# Nanobody variants against a DUF6894 protein

The target was the DUF6894 domain-containing protein from Methylobacterium nodulans.

Target sequence: MTDHIGRPFRAGPVMRTVGSSVAQRFYFDLTDGFTTIRDNEGVEAEDLADAVKQAEAALEEMRAAGELADFEEGWRLVIRTGADANLATIPIV

Starting nanobody, numbered sequentially: QVQLVESGGGLVQPGGSLRLSCAASGIISNIKIYGWYRQAPGKQRELVARSLINGSTKYADSVKGRFTISRDNDKSTVYLQMNSLKPEDTAVYYCNILHFESARGGLRFSWGQGTQVTVSS

Every structure and effect described here was predicted by computation rather than measured.

## F to L at position 109

In the binder's CDR3, F109 rested against target M62, E67 and F71. With leucine there, the modelled interface deteriorated sharply, and the starting design remained the parent. L109 still met M62 and E67 but missed F71, and the pose shifted. Leucine probably lacked the reach and flat surface to fill this largely hydrophobic patch.

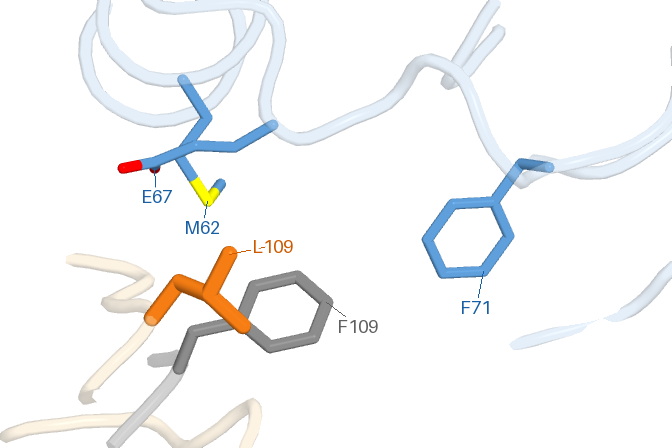
F to L at position 109, with the old side chain gray, the new one orange and target M62, E67 and F71 blue. Dashes in these pictures mark polar contacts in a single prediction; the text goes by what most predictions agree on, which may be fewer bonds.

## F to Y at position 100, R to Q at position 108

Also in CDR3, F100 lay against target D39, while R108 had no lasting contact. The modelled interface improved, and this variant became the parent. Y100 hydrogen-bonded to the backbone of target F28 and fitted against F28, D39 and E41; Q108 stayed unengaged. The added hydroxyl offers a plausible explanation, although neither mutation was tested alone.

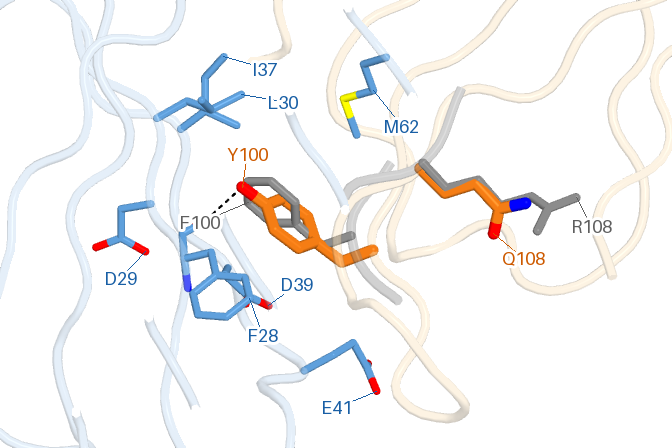
F to Y at position 100 and R to Q at position 108, with target F28, D39 and E41.

## R to Q at position 50, Y to R at position 100

R50 in CDR2 formed a salt bridge with target E72 and a hydrogen bond to the D70 backbone, while binder Y100 engaged target F28, D39 and E41. Replacing both made the modelled interface deteriorate severely. The variant could not be placed reliably, so its contacts offered no explanation.

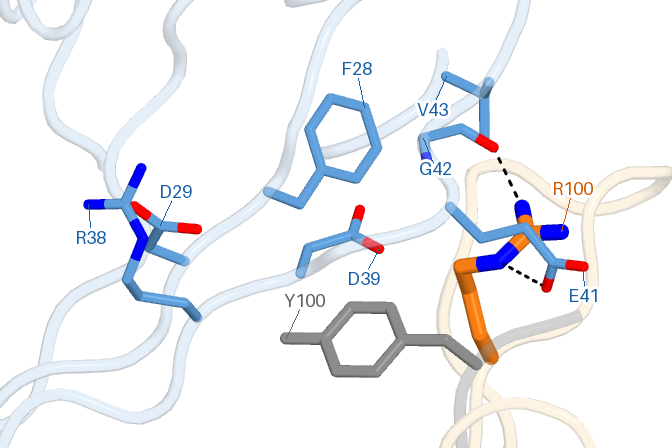
Y to R at position 100, with target F28, D39 and E41.

## L to P at position 107

L107 in CDR3 touched target L30 and M62. Proline improved the modelled interface and was carried forward. It kept those contacts and reached target L77, while binder L98 met target L30 and binder R104 formed a salt bridge with target E61. Proline restricts the backbone and may have held the loop in a shape that suited its neighbours.

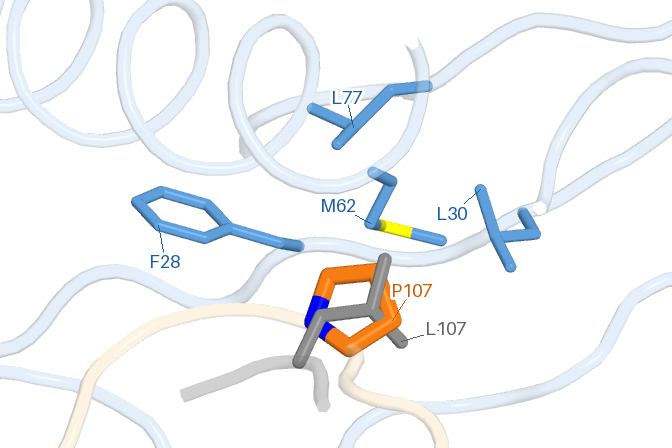
L to P at position 107, with target L30, M62 and L77.

## S to T at position 102

S102 in CDR3 only grazed target E41. Threonine left the modelled interface essentially unchanged and was not kept. It hydrogen-bonded to E41, but such a bond may do little more than replace one with water.

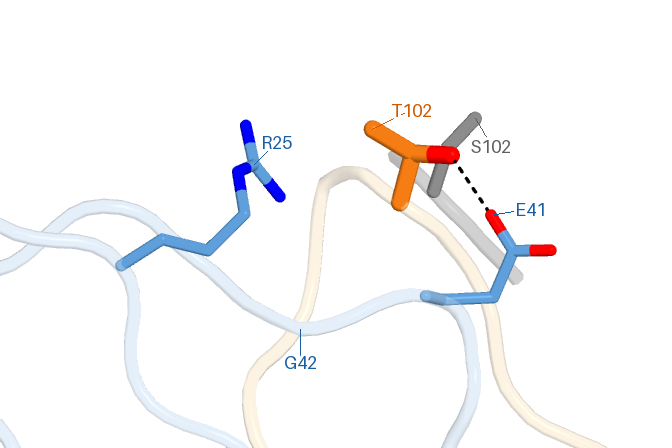
S to T at position 102, with target R25, E41 and G42.

## Y to K at position 100, P to W at position 107

Binder Y100 was bonded to the target's F28 backbone, and binder P107 sat against target L30, M62 and L77. The modelled interface deteriorated greatly. In a shifted pose, K100 formed a salt bridge with target D39 and W107 took over the F28 bond, but binder R50 lost its bond to target D70's backbone and its salt bridge to E72. The new contacts apparently could not compensate for the rearrangement.

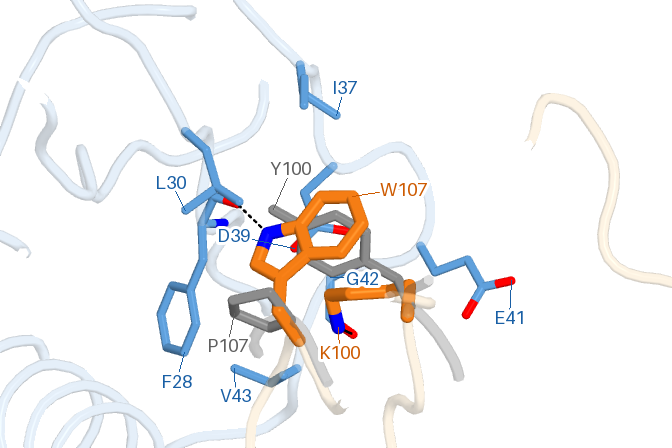
Y to K at position 100 and P to W at position 107, with target F28, L30 and D39.

## Y to E at position 100

The binder's Y100 ring lay against target F28 and the acidic D39 and E41. Glutamate alone caused a large deterioration of the modelled interface. No dependable pose emerged, but losing the ring and placing a negative charge beside acidic residues were both likely costs.

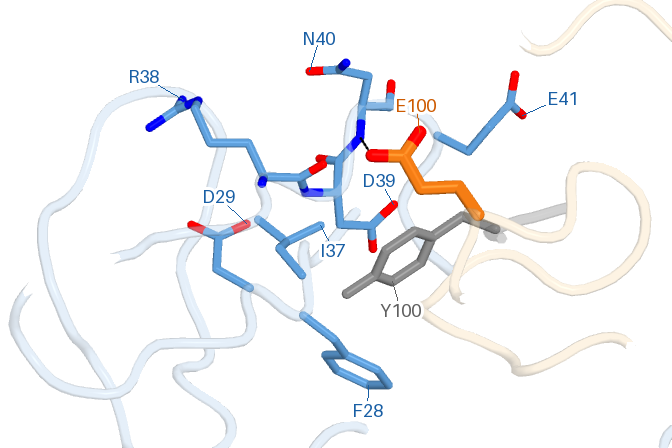
Y to E at position 100, with target F28, D39 and E41.

## Y to N at position 100

This variant put a small, neutral amide where binder Y100 had spanned target F28, D39 and E41. Again the modelled interface deteriorated steeply. N100 merely brushed target D39, G42 and V43, and the F28 backbone bond was gone. Since no charge was introduced, tyrosine's size and reach probably mattered in their own right.

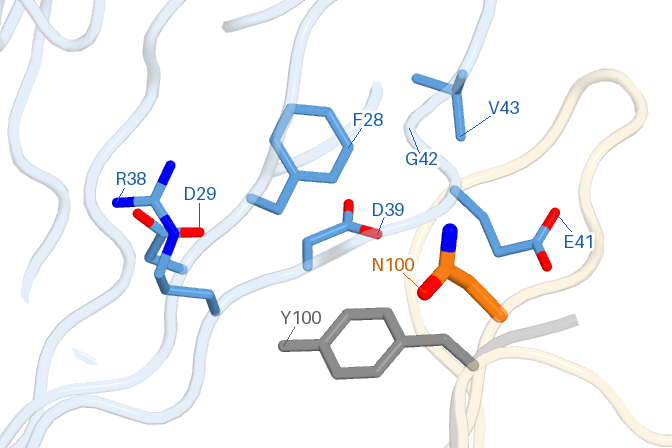
Y to N at position 100, with target F28, D39, G42 and V43.

## R to H at position 50

Binder R50 linked the target's D70 backbone and E72 side chain. With histidine, the modelled interface deteriorated markedly. H50 made only a glancing contact with D70. Shorter and mostly uncharged at neutral pH, it was presumably unable to stand in for arginine at this acidic loop.

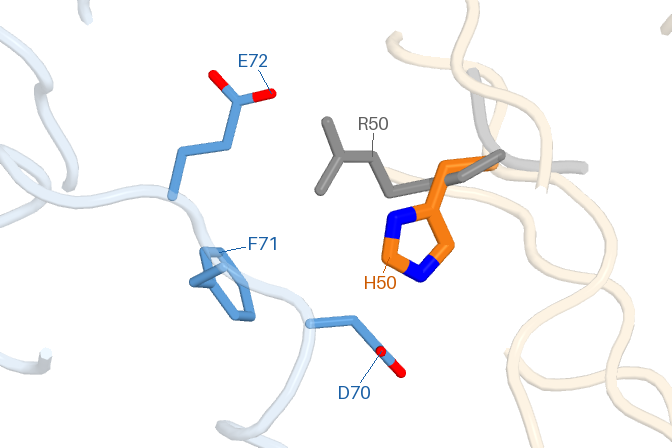
R to H at position 50, with target D70, F71 and E72.

## R to L at position 50, S to Q at position 102

In the parent, R50 held target D70 and E72, and S102 skimmed target E41. The modelled interface deteriorated. L50 found no stable partner, while Q102 leaned on E41. Losing arginine's polar bonds was the likelier cause, though the contacts did not explain why this pair cost less than histidine alone.

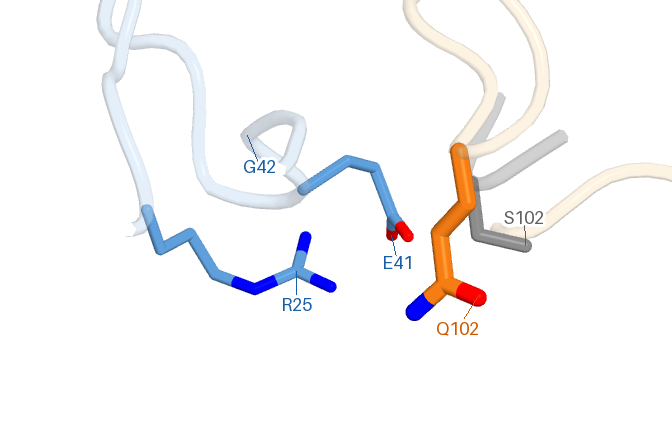
S to Q at position 102, with target R25, E41 and G42.

## N to L at position 54, L to R at position 98

N54 in CDR2 scarcely reached target T35, and L98 in CDR3 rested on target L30. A severe deterioration of the modelled interface followed, and the binder's placement became uncertain. Arginine may have been a poor match for the hydrophobic surface around L30, but the effects of the two mutations could not be separated.

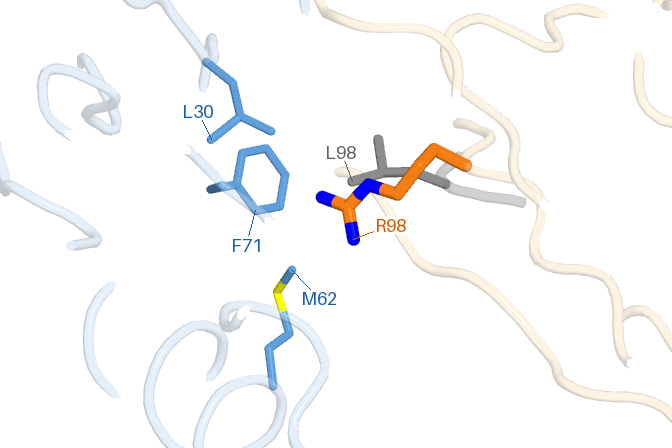
L to R at position 98, overlaid on the parent's pose, with target L30, M62 and F71.

## I to V at position 33, L to T at position 52

I33 in CDR1 contacted target I37 and F71, while L52 in CDR2 lightly touched target T35 and I37. Together the mutations made the modelled interface deteriorate. V33 kept I37 but lost F71, T52 had no persistent contact, and binder L98 left target L30. The smaller side chains probably loosened the hydrophobic packing.

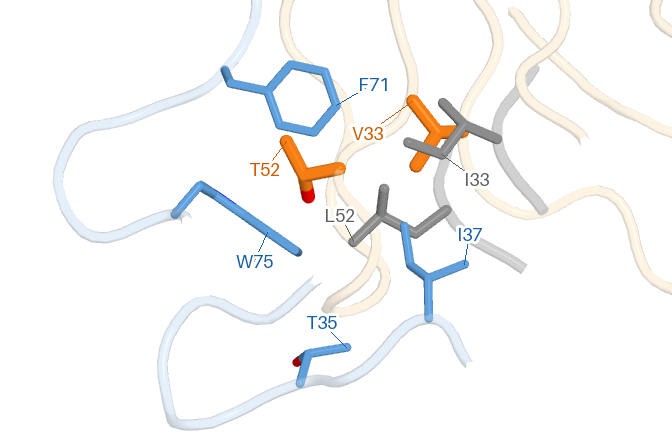
I to V at position 33 and L to T at position 52, with target T35, I37 and F71.

## K to N at position 58, Y to H at position 100

K58 in CDR2 formed a salt bridge with target E72, and binder Y100 bonded to target F28's backbone. The modelled interface deteriorated heavily. N58 disengaged, and binder R50 also lost its bridge to E72. H100 still touched target F28 and D39 but lacked the backbone bond. Either mutation, or both, could have been responsible.

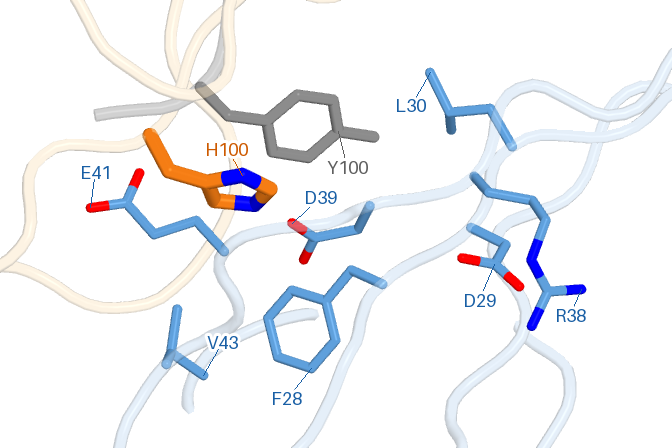
Y to H at position 100, with target F28, D39 and E41.

## K to Y at position 32, R to N at position 104

K32 in CDR1 lay against target I37 and bonded to the R38 backbone; R104 in CDR3 paired with target E61. This variant's modelled interface deteriorated sharply. Y32 preserved lysine's contacts, but N104 lost the salt bridge and the pose moved. This suggests that R104 helped position CDR3 against the target helix, without excluding a cost from Y32.

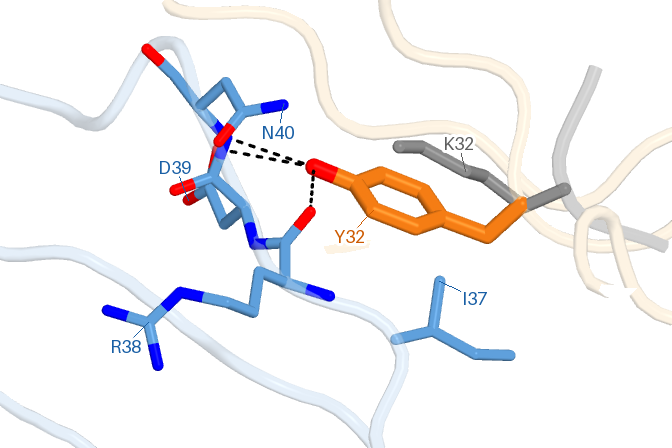
K to Y at position 32, with target I37 and R38.

## N to Y at position 54, Y to K at position 100

Binder N54 grazed target T35, while binder Y100 covered target F28, D39 and E41. The modelled interface deteriorated by a wide margin. Y54 remained peripheral. K100 formed a salt bridge with D39 but lost F28, and binder R50 and K58 lost their bridges to target E72. A complementary charge seemed a poor substitute for tyrosine's fit, although lysine was not tested alone.

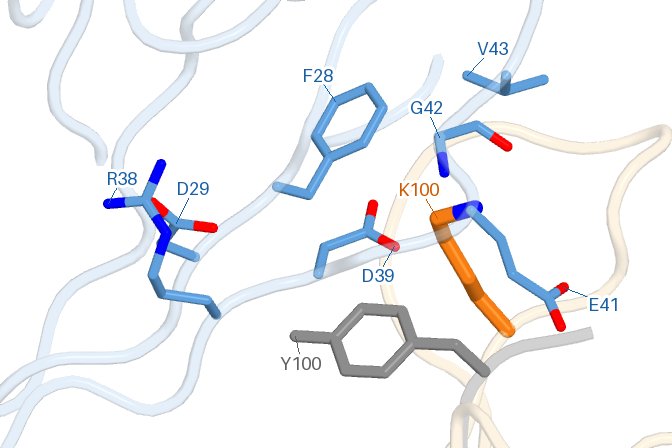
Y to K at position 100, with target F28, D39 and E41.

## Y to K at position 100, G to N at position 106

Both CDR3 residues adjoined target F28, Y100 bonding to its backbone and G106 just brushing it. The modelled interface deteriorated drastically, leaving no trustworthy pose. Losing tyrosine could have sufficed, so the effect of replacing glycine remained unknown.

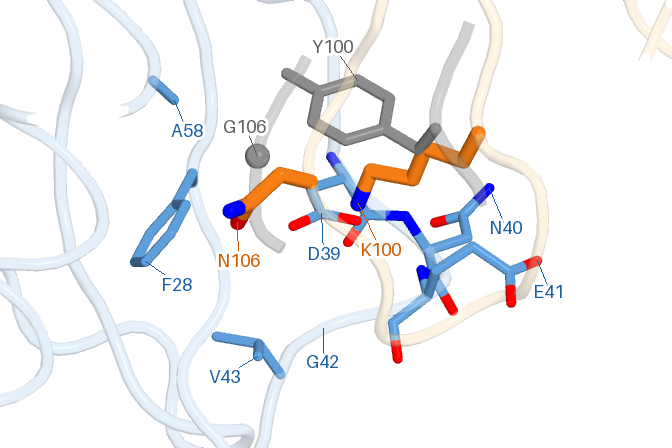
Y to K at position 100 and G to N at position 106, overlaid on the parent's pose, with target F28, D39 and E41.

## S to K at position 102

Binder S102 made only faint contact with target E41. With lysine, the modelled interface held about level, and the parent was retained. K102 lay against E41 without forming a salt bridge, suggesting a tolerant position with little to gain from charge.

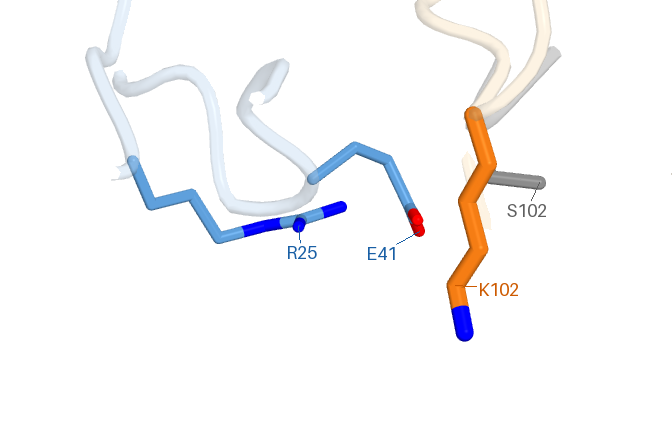
S to K at position 102, with target R25 and E41.

## F to A at position 109

Alanine removed the binder ring that met target M62, E67 and F71. The deterioration of the modelled interface was large. A109 touched only E67, and the binder's framework W111 lost its hydrogen bond to that residue. Binder L98 picked up target M62, but apparently could not replace the missing bulk.

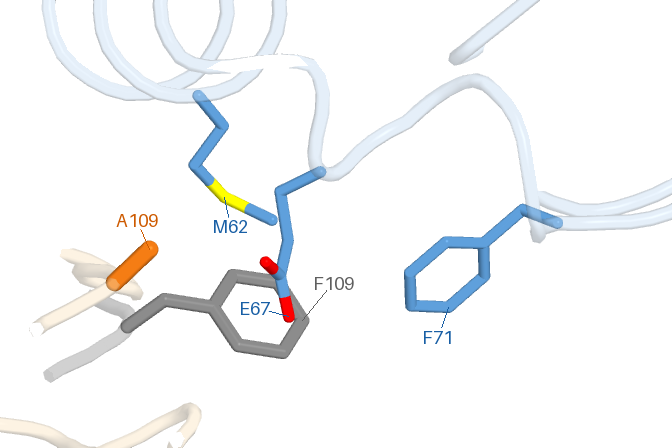
F to A at position 109, with target M62, E67 and F71.

## H to Y at position 99, S to G at position 102

In CDR3, H99 had no sustained target contact and S102 lightly touched target E41. The modelled interface improved, and both mutations were kept. Y99 stayed unengaged, while G102 skimmed target E41, G42 and V43. Binder R104 gained contact with target A58, and binder P107 lost target L77. These contacts did not clearly explain the gain; either mutation may have adjusted the loop's shape.

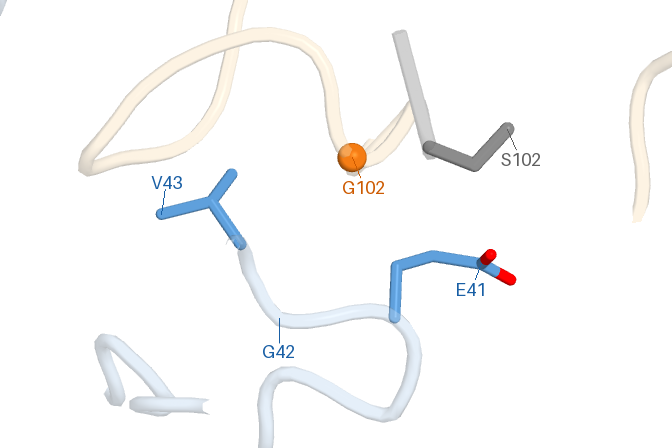
S to G at position 102, with target E41, G42 and V43.

## The resulting design and what the predictions favor

That variant was the best overall, with a confidently modelled interface that had improved greatly from the start. It carried H to Y at position 99, F to Y at position 100, S to G at position 102, L to P at position 107 and R to Q at position 108, all in CDR3.

Final sequence: QVQLVESGGGLVQPGGSLRLSCAASGIISNIKIYGWYRQAPGKQRELVARSLINGSTKYADSVKGRFTISRDNDKSTVYLQMNSLKPEDTAVYYCNILYYEGARGGPQFSWGQGTQVTVSS

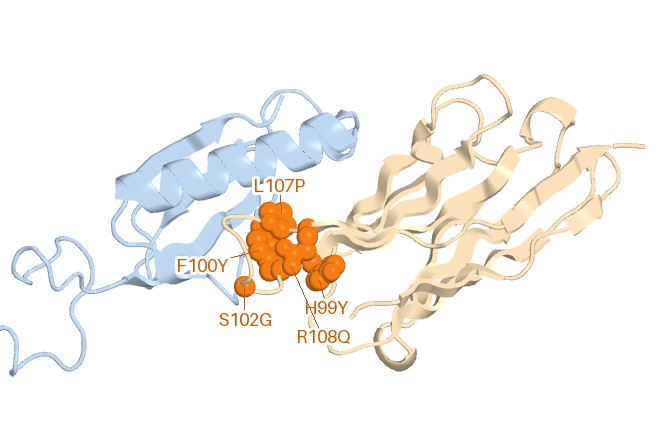
The final complex, with the target pale blue, the binder pale orange and the mutated side chains as orange spheres.

The predictions favor large aromatic residues at binder positions 100 and 109: tyrosine to reach the target's F28 backbone beside D39 and E41, and phenylalanine to cover target M62, E67 and F71. Around them, they favor proline at binder position 107 and, on evidence from paired mutations only, hydrophobic L98 against target L30 and I33 against target I37 and F71.

Long, positive side chains suit the target's E72 and E61. The evidence is clearest for binder R50, since K58 and R104 were changed only alongside other residues. Binder position 102 is tolerant, with glycine favored in combination with Y99.

The predictions argue against shrinking binder F109, replacing R50 or trading Y100 for a charged or small polar residue. Even beside the target's acidic D39 and E41, they favor a well-fitted ring with a backbone hydrogen bond over an added salt bridge.